The starting design is a nanobody set against a helix-turn-helix (HTH cro/C1-type) domain-containing protein from Neisseriaceae.

Target sequence: MAEGYTLRQWLDEKRGRVKFLADKLQKHYSWVSQIANGNRKAPLDTAIKISELTGNAVSVESIAKAYKNKSSLLN

Starting nanobody: QVQLVESGGGLVQAGGSLRLSCAASESISSLYAVGWFRQAPGPEREFVATIFIEDGSTYYRNSVKGRFTISRDNAKNTVYLQMNNMKPEDTAVYYCAAVKIFDGSRPRIQTYWGQGTQVTVSS

The binder's CDR1 and CDR3 loops meet the target's helical residues Phe20, Lys24, Lys49, Glu52 and Leu53. CDR2 reaches from Trp10 and Lys14 across to Gly55, while framework phenylalanines rest on the target's loop residues Tyr5, Asn56 and Ala57. Numbering runs sequentially along each chain, not by an antibody scheme. All structures and binding effects here are computed, not measured.

Does Phe52Pro, in CDR2, damage binding? It does; predicted binding suffers badly. The phenylalanine lies against the target's Trp10, Thr54 and Gly55, and with proline no reliable binding pose emerges. Proline probably cannot fill the ring's space, and it may also distort the loop.

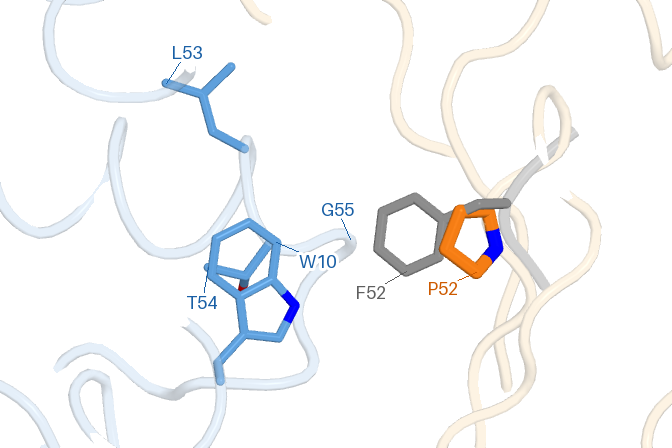
Phe52Pro beside the target's Trp10, Thr54 and Gly55, with the old side chain gray, the new one orange and target residues blue. Dashes in these pictures mark polar contacts in a single prediction; the text goes by what most predictions agree on, which may be fewer bonds.

Could Val99Ser, in CDR3, cost the binder some of its grip? Yes, the modelled grip loosens sharply. Valine rests against the target's Glu52, whereas the serine candidate finds no convincing placement. Even a charged residue has a nonpolar stem, which valine likely covers better than a small hydroxyl can.

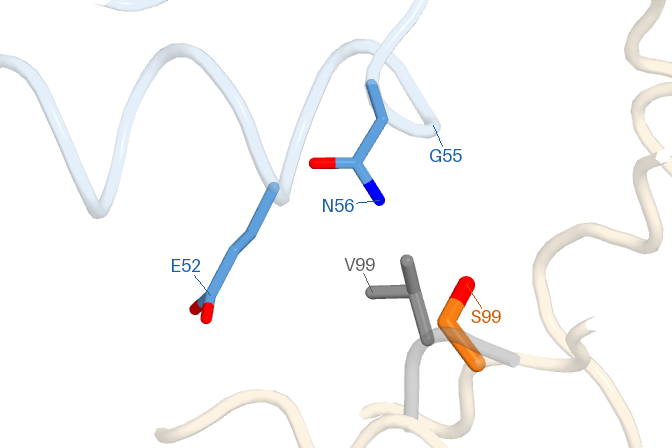
Val99Ser near the target's Glu52, Gly55 and Asn56.

Would you keep Ile109Ser, also in CDR3, or drop it? Drop it; predicted binding is far worse. Isoleucine nestles against the target's Lys49, Glu52 and Leu53. Serine leaves the docking uncertain, plausibly because it offers that helix too little hydrophobic surface.

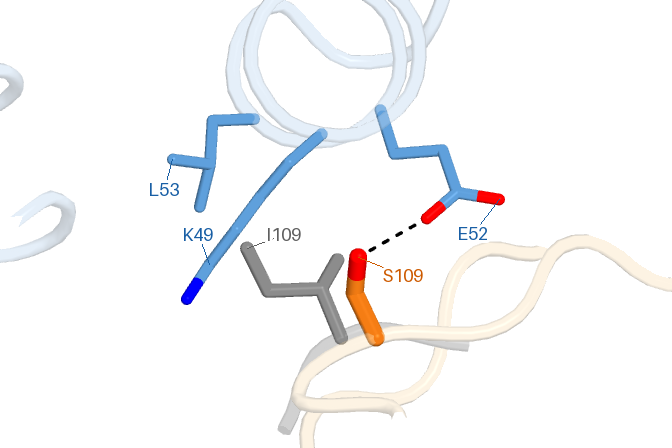
Ile109Ser with the target's Lys49, Glu52 and Leu53.

Would Thr111Lys, late in CDR3, bind any differently from the running best? Yes, much more weakly, by prediction. Threonine hydrogen-bonds to the target's Glu52 and Asn56, and its backbone also bonds to Glu52. Lysine might seem a natural partner for glutamate, but it yields no dependable pose, suggesting that the short hydroxyl's geometry matters more than added charge.

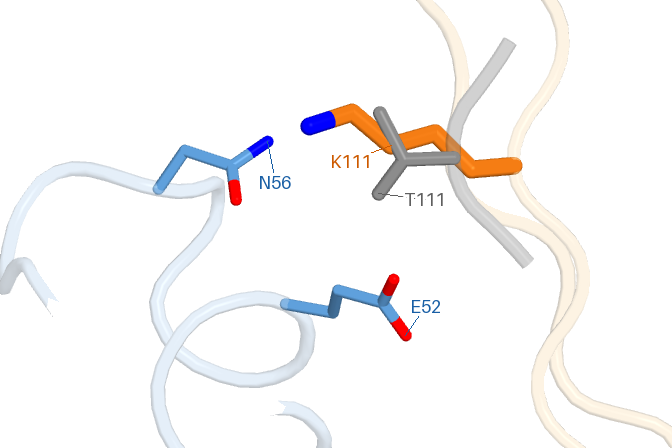
Thr111Lys next to the target's Glu52 and Asn56.

Does Asp103Tyr, in CDR3, improve or worsen binding? It is predicted to worsen it greatly. Aspartate forms a salt bridge with the target's Lys24. Neutral, bulky tyrosine cannot supply that charge pairing, which may be why the complex no longer settles clearly.

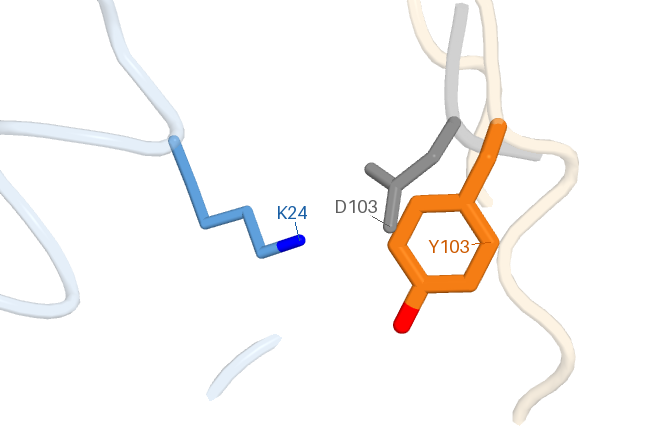
Asp103Tyr alongside the target's Lys24.

What does Asp55Tyr, in CDR2, do to affinity? It lowers the computed affinity steeply. This aspartate pairs with the target's Lys14, and the tyrosine candidate has no trustworthy pose. Losing an acid beside a basic patch is a likely cause.

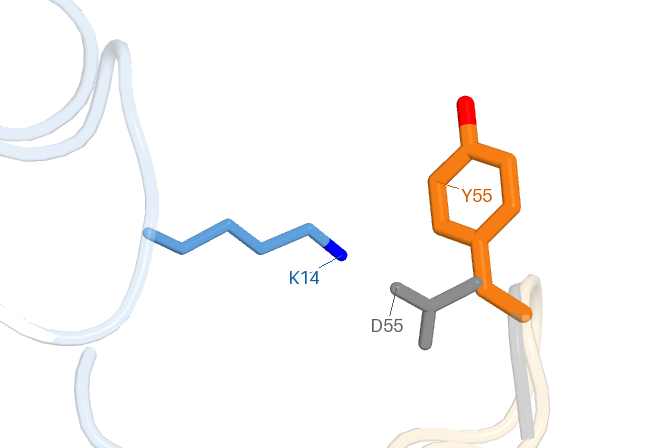
Asp55Tyr, overlaid on the earlier design's pose, near the target's Lys14.

Is Ile109Arg damaging to binding? It is; the modelled loss is large. Isoleucine's packing on the target's Lys49, Glu52 and Leu53 gives way to an unresolved arrangement. Arginine could in principle pair with Glu52, but it also brings positive charge near Lys49. Taken with serine, this suggests a site that favors compact, nonpolar bulk.

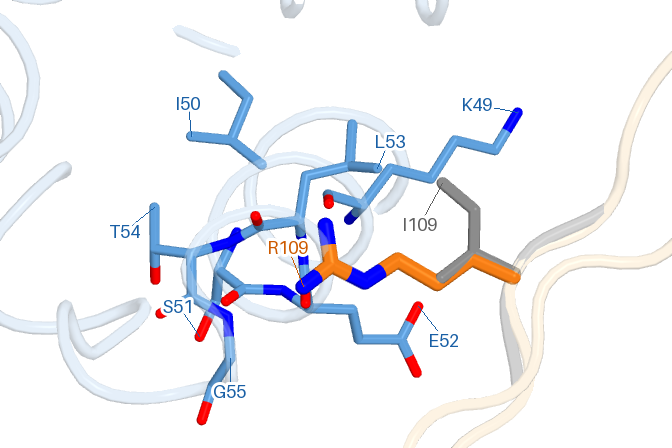
Ile109Arg, overlaid on the earlier design's pose, by the target's Lys49, Glu52 and Leu53.

Might Gln110Ile, in CDR3, loosen the grip? No, the predicted grip tightens, and this candidate becomes the running best. Both side chains only graze the target's Glu52, so local contacts do not explain the gain. Elsewhere, the backbone of the binder's Ser63 gains a hydrogen bond to the target's Glu3. A β-branched residue may help brace CDR3.

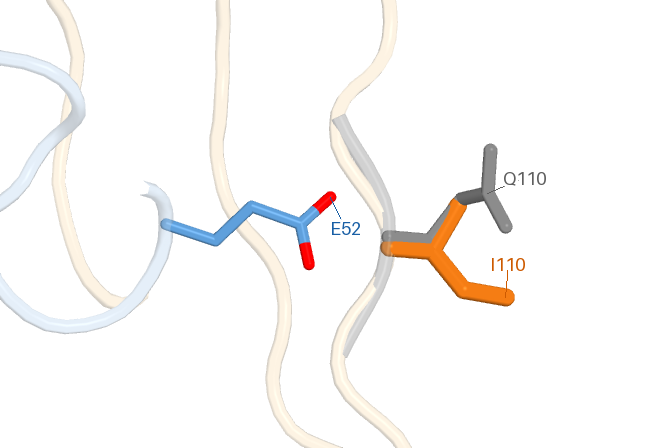
Gln110Ile close to the target's Glu52.

Should you keep or drop Tyr32Trp, in CDR1? Drop it; computed binding falls far below the running best. Tyrosine sits against the target's Phe20 and Leu53 and hydrogen-bonds to the Leu53 backbone. Tryptophan retains that bond and the Phe20 contact but loses the packing on Leu53, so its double ring may be too large to seat properly.

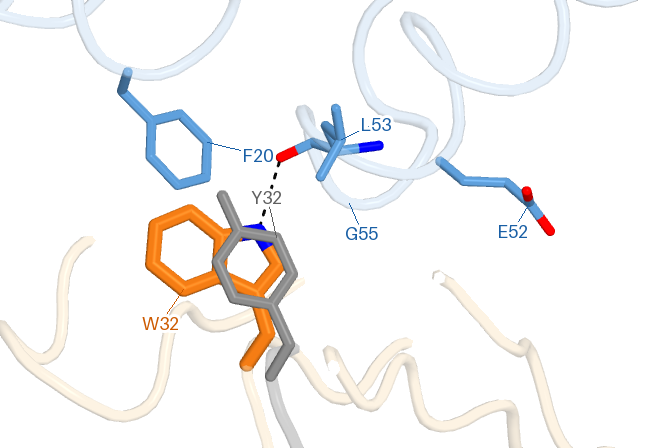
Tyr32Trp with the target's Phe20 and Leu53.

Would Arg106His, in CDR3, change how the binder holds the target? Yes, the hold is predicted to be weaker, so arginine stays. Arginine just brushes the target's Gln26, and histidine makes no lasting contact. Farther away, the binder's Arg61 and Ser63 both lose touch with the target's Glu3, hinting at a shift in how the whole nanobody sits.

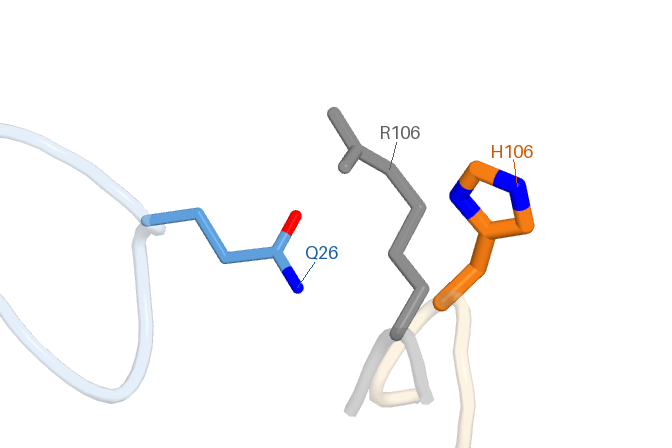
Arg106His near the target's Gln26.

Can you tell whether Pro107Leu, in CDR3, helps or hurts binding? It helps in the prediction, and joins Gln110Ile in the running best. Proline presses on the target's Lys24, while leucine lightly touches Lys24, Leu25 and Lys49. The binder also loses Ile101's packing on the target's Leu53 and the backbone bonds from Ser63 to Glu3 and Ser105 to Gln26. These contacts hardly account for the gain; releasing proline's backbone constraint may let the loop fit better.

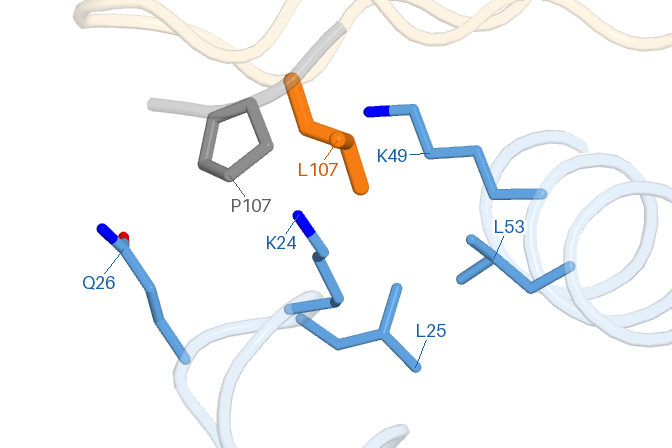
Pro107Leu among the target's Lys24, Leu25 and Lys49.

How does Ile110Phe, in CDR3, affect affinity? Predicted affinity drops heavily, so isoleucine stays. Isoleucine only skims the target's Glu52, yet phenylalanine leaves no credible pose. Hydrophobicity alone is apparently not enough here, and the ring may disturb the loop's shape.

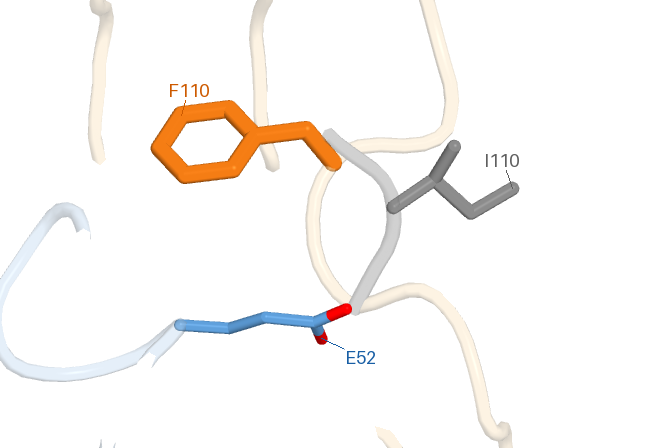
Ile110Phe beside the target's Glu52.

Does Tyr32His, in CDR1, harm binding? It doesn't; modelled binding improves, and the substitution enters the running best. Histidine preserves the packing on the target's Phe20 and Leu53 and the bond to the Leu53 backbone. In CDR2, Asp55 switches its salt bridge from the target's Lys14 to Arg17, Ser57 now leans on Lys14 and hydrogen-bonds to Arg17, and Phe52 leaves Gly55. The smaller ring may allow a better overall seating, consistent with tryptophan's poor showing.

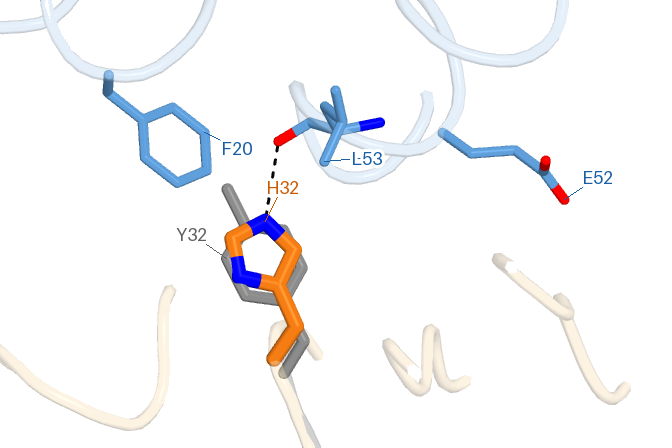
Tyr32His against the target's Phe20 and Leu53.

Could Asp103Glu, in CDR3, weaken the grip? No, the computed grip stays about the same, and the running best keeps aspartate. Both acids form the salt bridge to the target's Lys24. Set beside the tyrosine result, this suggests that charge matters more than exact length.

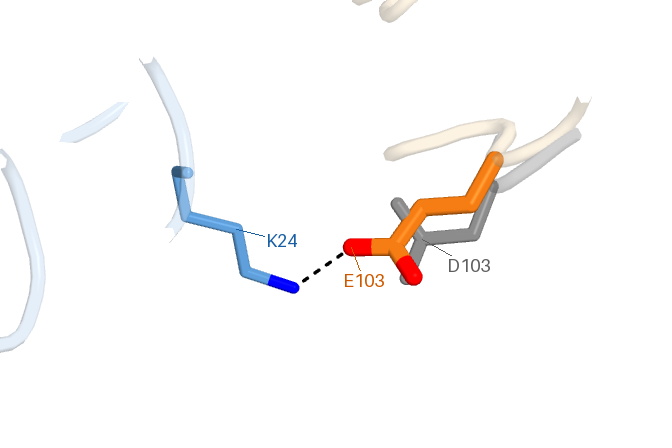
Asp103Glu with the target's Lys24.

Would you keep or drop Leu107Pro, which restores the original CDR3 residue? Drop it; predicted binding is much poorer. Leucine by now lies firmly against the target's Lys24, whereas proline only grazes Lys24 and Gln26. The binder's Ser105 regains its bond to Gln26, but Asp55 swings from the target's Arg17 back to Lys14, and Ser57 loses its contacts with both. The CDR2 arrangement seen with His32 thus seems to depend on Leu107 too.

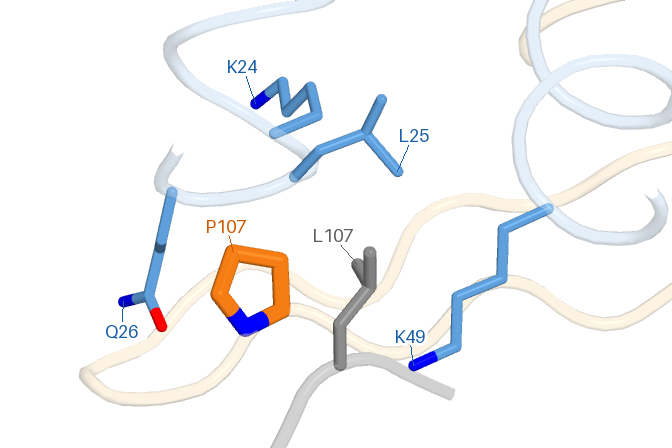
Leu107Pro near the target's Lys24 and Gln26.

Would Ile109Tyr, in CDR3, bind differently from the running best? Yes, it is expected to bind far more weakly. Isoleucine still fits against the target's Lys49, Glu52 and Leu53, while tyrosine gives no well-defined complex. With small, charged and aromatic replacements all faring badly, the site appears selective for both shape and nonpolar character.

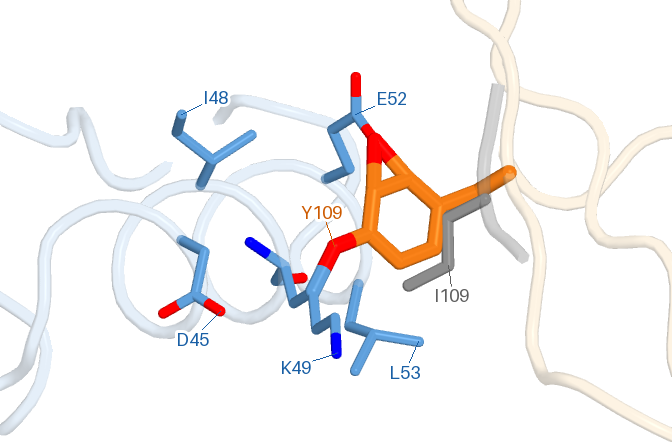
Ile109Tyr by the target's Lys49, Glu52 and Leu53.

The best design overall is Tyr32His+Pro107Leu+Gln110Ile. It has a confidently modelled interface and is predicted to bind far better than the starting nanobody.

Final nanobody: QVQLVESGGGLVQAGGSLRLSCAASESISSLHAVGWFRQAPGPEREFVATIFIEDGSTYYRNSVKGRFTISRDNAKNTVYLQMNNMKPEDTAVYYCAAVKIFDGSRLRIITYWGQGTQVTVSS

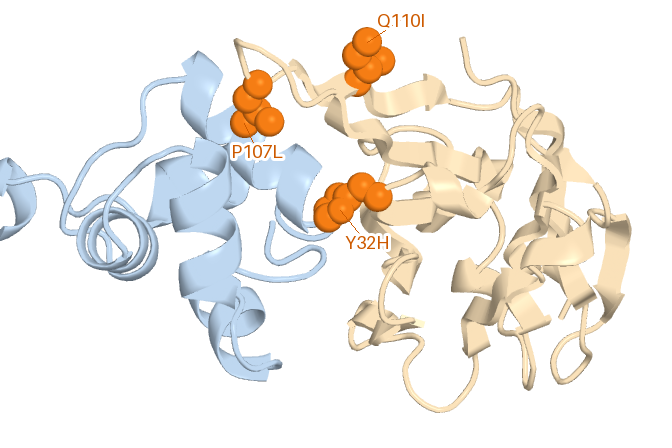
The final complex, with the target pale blue, the binder pale orange and the side chains that differ from the start as orange spheres.

Against this target, the predictions favor close, moderately sized packing around its Lys49, Glu52 and Leu53. On the binder, that means valine at 99, isoleucine at 109 and a small hydrogen-bonding ring at 32 that also meets the target's Phe20. Binder Phe52 supplies an aromatic face for the target's Trp10 and Thr54, and Thr111 a short hydroxyl for its Glu52 and Asn56. The target's basic residues call for acids: aspartate at binder position 55 for Lys14 or Arg17, and either aspartate or glutamate at 103 for Lys24. Within CDR3, Arg106, Leu107 and Ile110 are preferred despite modest direct contact. The predictions argue against larger rings at binder positions 32, 109 and 110, proline at 52 or 107, serine at 99 or 109, long basic side chains at 109 or 111, and trading either acid for tyrosine.